The binder covered a mostly helical surface of a DUF6036 domain-containing protein from unclassified Chloroflexota, where leucines and aromatic rings lie among acidic side chains and arginines.

Target sequence: MDRDDLARVLGEVDRRLSASCDIAIVGGAAMILHFGARRATRDVDMLLLRGDTTELRQAIEAVAQRNDLPEDWMSDAAKGFADILPSDFYHRLTPLELPLQRLRVYALGCPEQTAMKIVALREQDLEDLELLLPQLSESDKRTLVAIMNHVSGFRMDWAQRIKYFLEEQGWPTE

Starting minibinder, 82 residues: NPPLESLRGKIRRKWFIFKIDMHNLYVFIATGNTDKEMLDELVDSLDDASESFRDFLRENGLEFPAKKVSKIYFAFLGKVFQ

Co-folded model of the target and the binder:
């Protein structure tokens, strides 16, 4: 699914909702819809921020069936990664400009998206980081350090990935 | 040359992943961490990165940089035994 495909299938989910639902998209879909990546992705990873989980899942399944997509084409599989984010990540959520009525779609802030890519550390993530790094402000770099310190409390290995990456860029780690 | 630049880019990314995985496993050991699930994940990640890097080098007729890998490994050991 490229940018136009993603916008279309999200519109189909939106039209099947009766109540408002707030999500943050992450991973490849966020790169395409918000951070300027020119590629396709197979799925939409999201964080449910607010709304009825049952209605959303039913809408996702109906759209999958209609569009011959995998059952898990859109899922909250990324909810385990939400634990790496300090609770202030909500302040940097950026609403996407999609013609949606009930489904409200946000992207993570650039530092949060960057941290998640560093922790994932796959080859595609390193390509995506090449696109994300020029978009980081000096304040965003300080936020990355704060995320690293937050993560060090429960996943030292993930915090070390962030630290090592910052050091390789010549950026402050304190 | 786009093919040569693409090859260098892929080598750099595979090397970077392998290097980070070596460092993370090493830090886990050096700090006396006992979380078995985290250890299993780190070992699996390092094995995957090492195999991917070795396979890519072999497929492209390139030598594994054994000396550079050993230098990084010994640098990590020096930090542990300080």
């Amino acid at each position: 699914m490229d940018r136009d495909d993603l916008a279309r299938v999200l519109g189909e989910v939106d039209r099947r909702l009766s109540a408002s639902c707030d999500i943050a998209i992450v991973g490849g879909a966020a790169m395409i819809l918000h951070f300027g990546a020119r590629r396709a992705t197979r799925d939409v990873d999201m964080l449910l921020l607010r709304g009825d989980t049952t209605e959303l899942r039913q809408a996702i399944e109906a759209v999958a069936q209609r569009n011959d997509l995998p059952e898990d084409w859109m899922s909250d599989a990324a909810k385990g990664f939400a634990d790496i984010l300090p609770s202030d990540f909500y302040h940097r959520l950026t609403p996407l400009e999609l013609p949606l009525q009930r489904l409200r779609v946000y992207a993570l802030g650039c530092p949060e998206q960057t941290a998640m890519k560093i922790v994932a550390l796959r080859e595609q993530d390193l390509e995506d980081l090449e696109l994300l790094l020029p978009q980081l402000s000096e304040s965003d770099k300080r936020t990355l350090v704060a995320i690293m310190n937050h993560v060090s409390g429960f996943r030292m290995d993930w915090a070390q990935r962030i630290k090592y990456f910052l050091e390789e860029q010549g950026w402050p780690t304190e | 040359n786009p093919p040569l630049e693409s090859l260098r880019g892929k080598i750099r990314r595979k090397w970077f992943i392998f290097k980070i995985d070596m460092h993370n496993l090493y830090v886990f050991i050096a700090t006396g961490n006992t979380d078995k699930e985290m250890l299993d994940e780190l070992v699996d990640s390092l094995d995957d990165a090492s195999e991917s890097f070795r396979d890519f080098l072999r497929e492209n007729g390139l030598e594994f940089p054994a000396k550079k890998v050993s230098k990084i490994y010994f640098a990590f050991l020096g930090k542990v035994f300080q």

Binder helix 1 ran across the target's Leu121, Leu126, Tyr164 and Phe165, while helix 2 met its Arg155 and Asp157. Throughout, residues numbered above 100 belong to the target and the rest to the binder. Every structure and outcome here was computed, and nothing was measured in a lab. Each design was made from, and compared with, the current lead, initially the starting sequence.

## Asn24→Leu

With Asn24→Leu in helix 1, the design was predicted to bind more weakly and was set aside. Asparagine had only grazed the target's Asp157, Gln160 and Arg161, and the leucine variant could not be placed reliably. Leucine's forked, nonpolar tip may have fitted poorly among these neighbours.

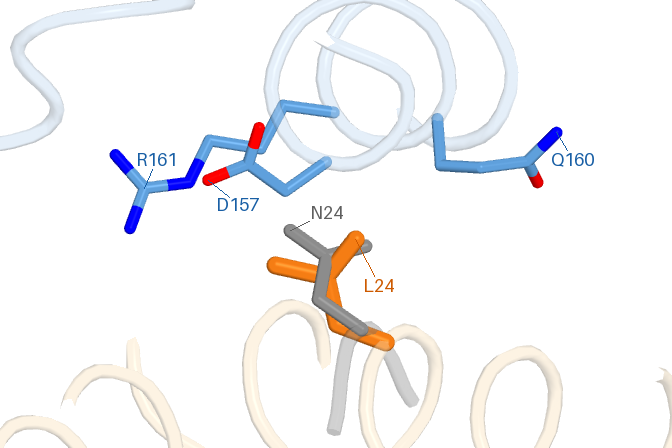
Asn24→Leu, with the old side chain gray, the new one orange, and target Asp157, Gln160 and Arg161 blue. In every panel, a dashed line is a polar contact in that particular model; the text follows the consensus of the predictions, so the two can differ.

## His23→Arg

His23→Arg, also in helix 1, gave a design predicted to bind more tightly, which became the current lead. Arginine kept histidine's packing against target Tyr164 and added a salt bridge to Glu167, while binder Phe16 lost contact with Tyr164. Either the charge or the replacement of a rigid ring by a more adaptable side chain could have helped.

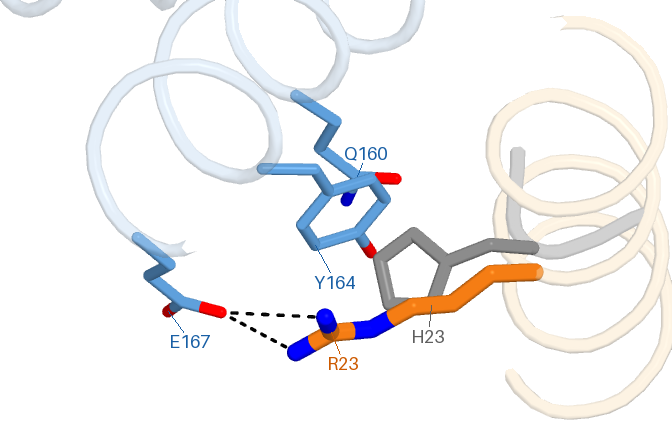
His23→Arg beside target Gln160, Tyr164 and Glu167.

## Lys14→Arg and Asn24→Tyr

The design pairing Lys14→Arg with Asn24→Tyr was predicted to bind far more weakly and was dropped. In helix 1, Lys14 had formed a salt bridge with target Glu123, and Asn24 a hydrogen bond to the backbone of Asp157. No dependable complex emerged afterwards. Arginine preserves the charge but reshapes it, and tyrosine adds considerable bulk, so either could have disturbed the fit.

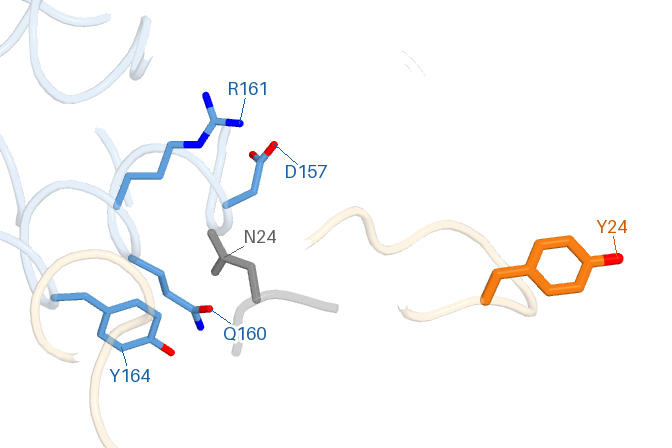
Asn24→Tyr laid onto the earlier design's pose, with target Asp157, Gln160, Arg161 and Tyr164.

## Ile17→Ala and Asn24→Tyr

Combining Ile17→Ala with Asn24→Tyr made predicted binding much weaker, and neither was kept. From helix 1, Ile17 had nestled against target Leu121, Arg122, Glu123 and Leu126. The variant's position was uncertain. Alanine may have left a gap, or tyrosine may have crowded the spot where Asn24 bonded to Asp157.

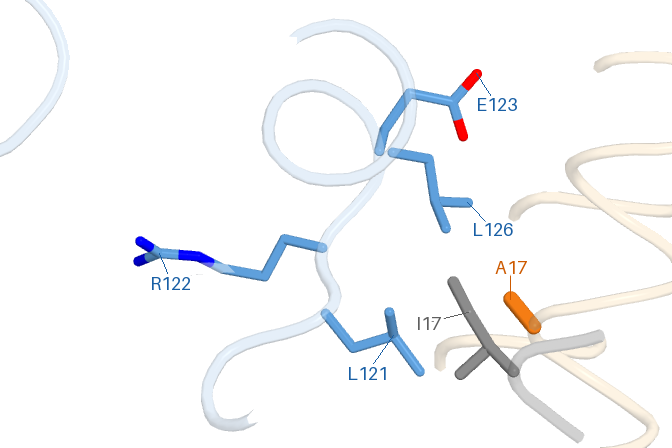
Ile17→Ala among target Leu121, Arg122, Glu123 and Leu126.

## Lys14→Arg and Lys19→Gln

Carrying Lys14→Arg and Lys19→Gln, this design was predicted to bind far more weakly, so the current lead stood. These helix 1 lysines had paired with target Glu123 and Glu168 respectively, and the variant had no trustworthy placement. Neutral glutamine cannot form a salt bridge, a plausible cost on this acidic surface, though its effect was not separated from arginine's.

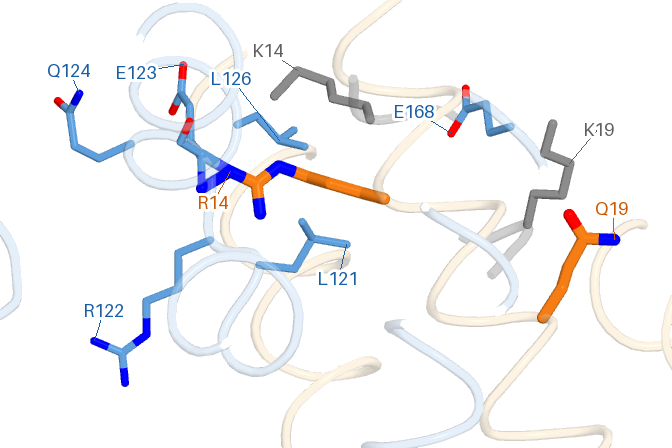
Lys14→Arg and Lys19→Gln with target residues including Glu123 and Glu168.

## Val27→Tyr

Val27→Tyr produced a new current lead, predicted to bind more tightly. Valine, further along helix 1, had scarcely reached target Gln160 and Tyr164, whereas tyrosine lay against Met156 and Gln160. Binder Asn24 also gained packing with Gln160, and Phe28 with Met156 and Asp157. The larger ring probably spanned a gap that valine had left open.

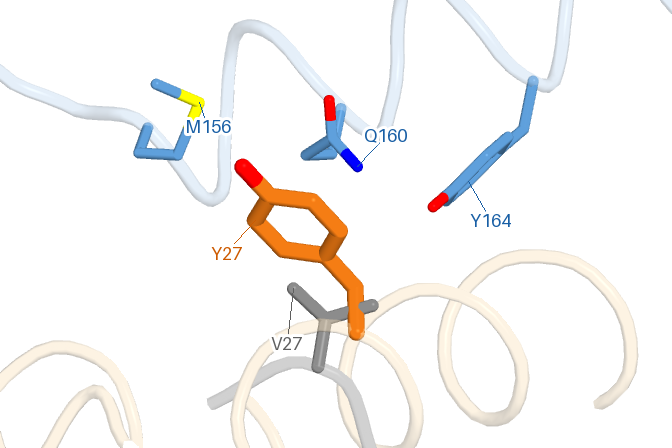
Val27→Tyr near target Met156, Gln160 and Tyr164.

## Met38→Leu

After Met38→Leu in helix 2, the binder was predicted to bind much more weakly, and methionine stayed. It had rested against target Arg155 and Asp157, while leucine yielded no reliable arrangement. Both are hydrophobic, so methionine's longer, unbranched shape may have been what mattered.

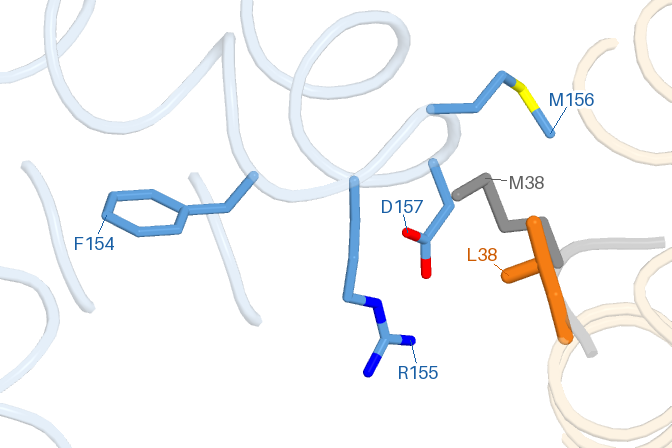
Met38→Leu beside target Phe154, Arg155, Met156 and Asp157.

## Phe16→Lys

The Phe16→Lys design was predicted to bind far more weakly and was discarded. Phenylalanine had projected from helix 1 onto target Leu126, Phe165 and Glu168. With lysine, the binding mode was unresolved. Burying a charge against leucine and phenylalanine probably cost more than any attraction to Glu168 could repay.

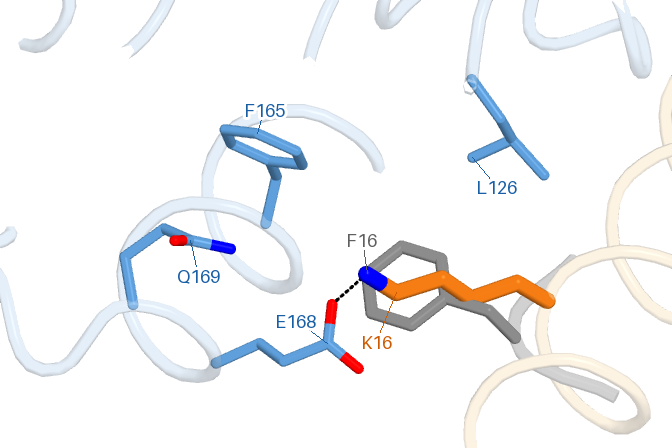
Phe16→Lys facing target Leu126, Phe165 and Glu168.

## Ile17→Met

Ile17→Met sharply weakened predicted binding and was not retained. Isoleucine had fitted against the target's Leu121-to-Glu123 stretch and Leu126, but methionine gave no convincing complex. This suggested that the site needed isoleucine's compact, branched shape as well as its hydrophobicity.

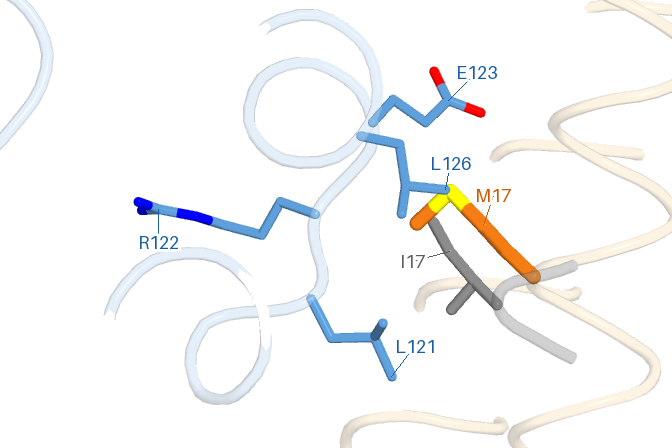
Ile17→Met superimposed on the earlier design's pose, with target Leu121, Arg122, Glu123 and Leu126.

## Ile17→Asp

With Ile17→Asp, the design was likewise predicted to bind far more weakly, so isoleucine remained. Its packing around target Leu121 and Leu126 gave way to an uncertain placement. Aspartate would remove nonpolar surface and put a negative charge near Glu123, both likely penalties.

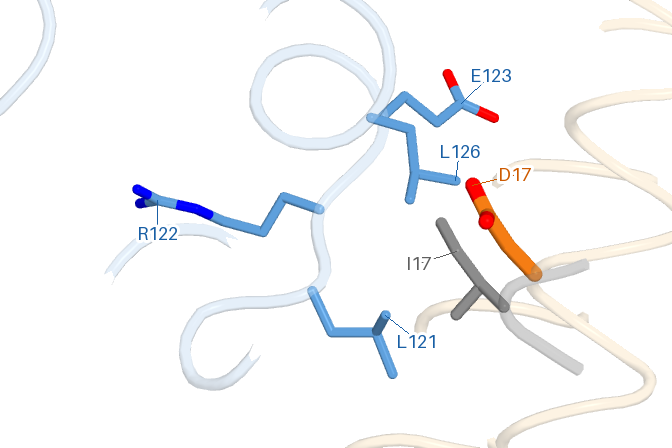
Ile17→Asp overlaid on the earlier design's pose, with target Leu121, Arg122, Glu123 and Leu126.

## Arg23→Gln and Phe28→Met

Arg23→Gln together with Phe28→Met gave a design predicted to bind much more weakly, leaving the current lead unchanged. On helix 1, Arg23 had engaged target Tyr164 and Glu167, and Phe28 had covered Met156 and Asp157. The new contacts could not be established. Poorer packing at either position may have been responsible.

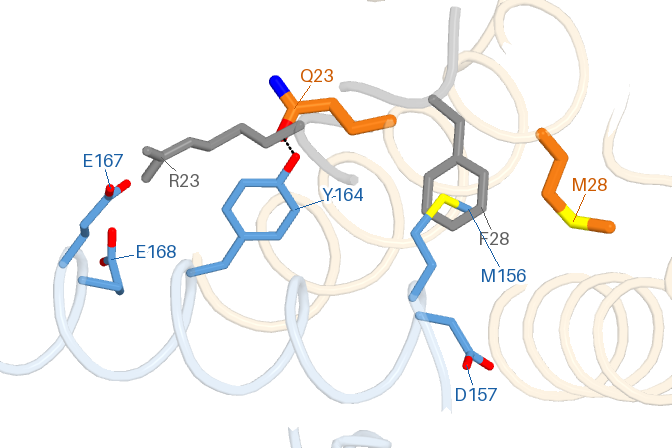
Arg23→Gln and Phe28→Met with target Met156, Asp157, Tyr164 and Glu167.

## Glu37→Arg and Leu42→Ile

The design with Glu37→Arg and Leu42→Ile in helix 2 was predicted to bind more weakly and went no further. Glu37 had brushed target Arg155, and arginine put a like charge beside it. Isoleucine lost Leu42's packing against Asp157, and binder Asn24 and Phe28 lost packing too. Repulsion and a looser fit could each have contributed.

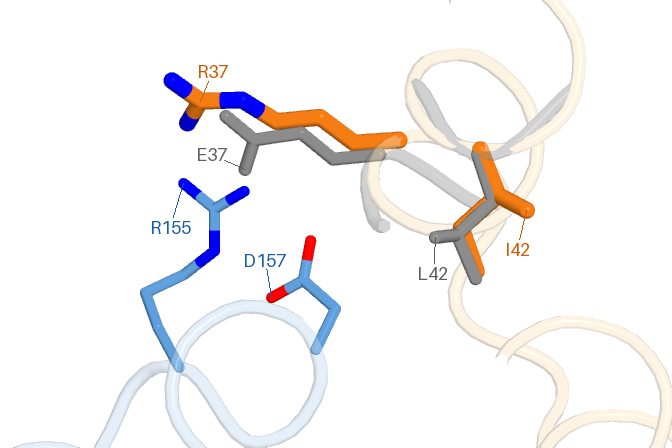
Glu37→Arg and Leu42→Ile near target Arg155 and Asp157.

## Ile20→Leu

Ile20→Leu gave a binder predicted to bind far more weakly, and isoleucine was kept. From helix 1 it had pressed against target Leu121, Arg161 and Tyr164, whereas the leucine variant could not be positioned with confidence. The two residues are the same size, so the location of the branch probably mattered.

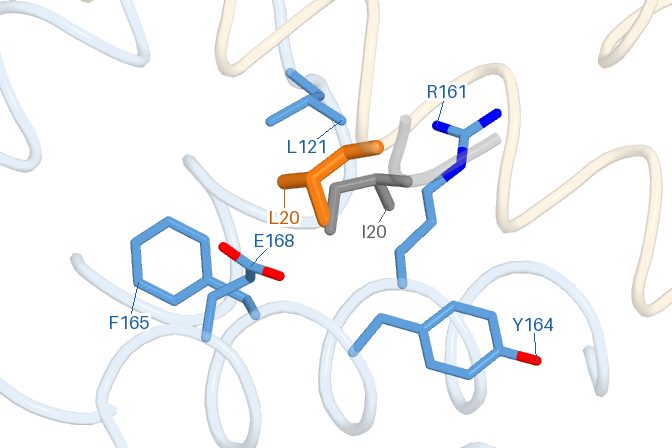
Ile20→Leu among target Leu121, Arg161, Tyr164, Phe165 and Glu168.

## Tyr27→Glu and Glu37→Asp

Tyr27→Glu plus Glu37→Asp weakened predicted binding, and both were abandoned. Glutamate at 27 still met target Gln160 but no longer Met156, while the shorter Asp37 lost a marginal contact with Arg155. Binder Phe28 also came away from Met156 and Asp157, and Met38 from Arg155. Uncovering the nonpolar Met156 was a plausible cause, although neither substitution was tested alone.

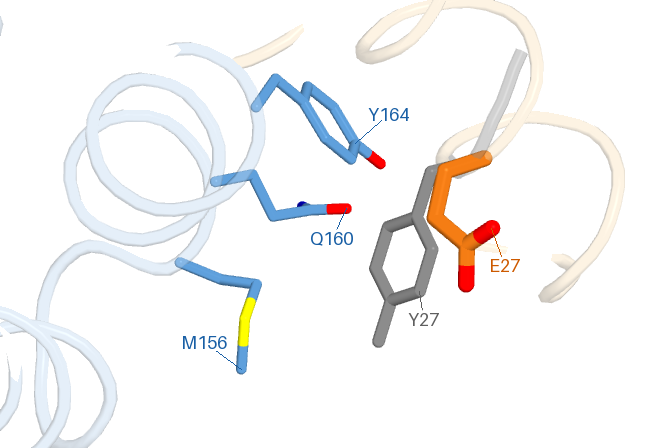
Tyr27→Glu near target Met156, Gln160 and Tyr164.

## Asn1→Gly and Phe16→Leu

With Asn1→Gly and Phe16→Leu, the design was predicted to bind more tightly, and both were carried forward. Position 1, in the terminal loop, made no lasting target contact before or after. Leucine kept phenylalanine's contacts with Leu126, Phe165 and Glu168. Binder Ile20 now reached Phe165 and Ser45 hydrogen-bonded to Arg161, while Asn24 and Phe28 lost some packing. The smaller leucine may have let the helices resettle, but its contribution was not isolated.

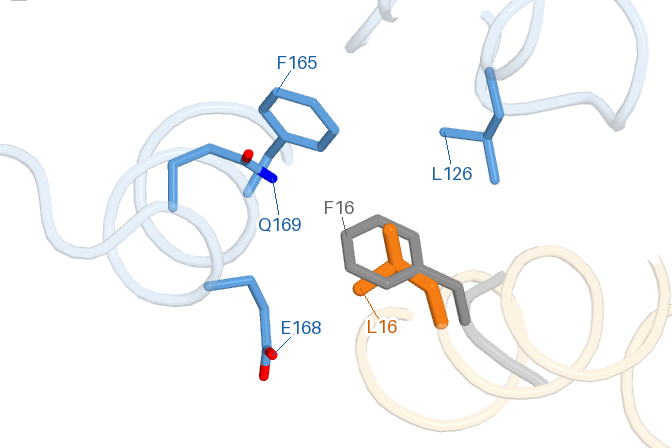
Phe16→Leu facing target Leu126, Phe165 and Glu168.

## Ser45→Lys and Gly78→Lys

Ser45→Lys with Gly78→Lys tightened predicted binding, making this design the current lead. In helix 2, Lys45 traded serine's hydrogen bond with target Arg161 for one to the Leu121 backbone, and lay against both residues. Position 78, in helix 3, had no consistent target contact either way. Binder Ile20 gained packing with Glu168, Leu16 and Ile17 lost some, and Asp21 lost a salt bridge to Arg161. The reach of Lys45 may have helped, as might either lysine's charge near an acidic surface.

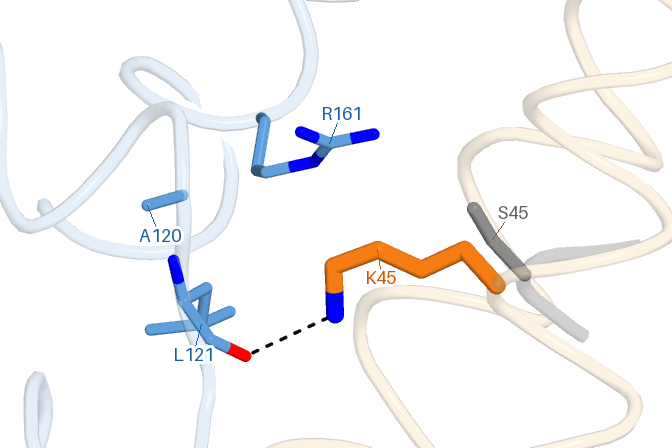
Ser45→Lys beside target Ala120, Leu121 and Arg161.

## Arg23→Leu

Arg23→Leu left predicted binding about the same, so arginine stayed. Leucine still rested on target Tyr164 but lost the salt bridge to Glu167, and contacts shifted around binder Asn24, Tyr27 and Met38. The salt bridge therefore appeared dispensable, perhaps because nonpolar packing on the ring compensated.

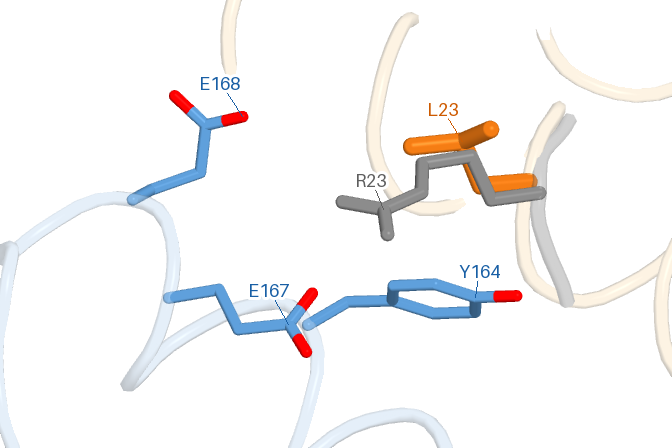
Arg23→Leu with target Tyr164, Glu167 and Glu168.

## Asn24→Val

The Asn24→Val design was predicted to bind more tightly and became the current lead. Asparagine had touched target Asp157 and hydrogen-bonded to its backbone. Valine gave up that bond but fitted against Asp157, Gln160, Arg161 and Tyr164. Its short, branched side chain probably filled a space too tight for leucine or tyrosine, though those were tried in earlier leads.

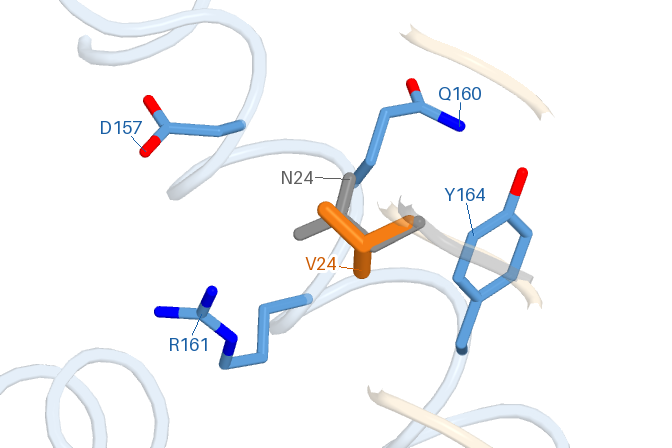
Asn24→Val among target Asp157, Gln160, Arg161 and Tyr164.

## What the predictions favored

The best design carried Asn1→Gly, Phe16→Leu, His23→Arg, Asn24→Val, Val27→Tyr, Ser45→Lys and Gly78→Lys. It was predicted to bind far more tightly than the start, with a confidently modelled interface.

Final sequence: GPPLESLRGKIRRKWLIFKIDMRVLYYFIATGNTDKEMLDELVDKLDDASESFRDFLRENGLEFPAKKVSKIYFAFLKKVFQ

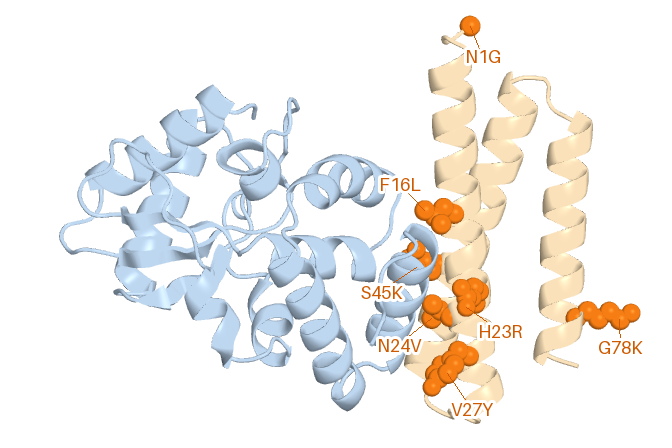
The whole final complex, with the target pale blue, the binder pale orange and side chains that differ from the start as orange spheres.

The predictions favored a closely fitted nonpolar face on binder helix 1: isoleucines at 17 and 20, a hydrophobic residue such as leucine at 16, a compact valine at 24, and a tyrosine at 27 reaching target Met156. Position 23 accepted arginine or leucine against Tyr164. Around this face, Arg13, Lys14 and Lys19 paired with target glutamates. Helix 2 contributed Met38 and Leu42 against Asp157, Glu41 opposite Arg155, and a long lysine at 45 reaching Leu121.

The predictions disfavored lysine at 16, aspartate at 17 and leucine at 24. They also argued against assuming that hydrophobic residues are interchangeable, since methionine at 17 and leucine at 20 or 38 each greatly weakened modelled binding.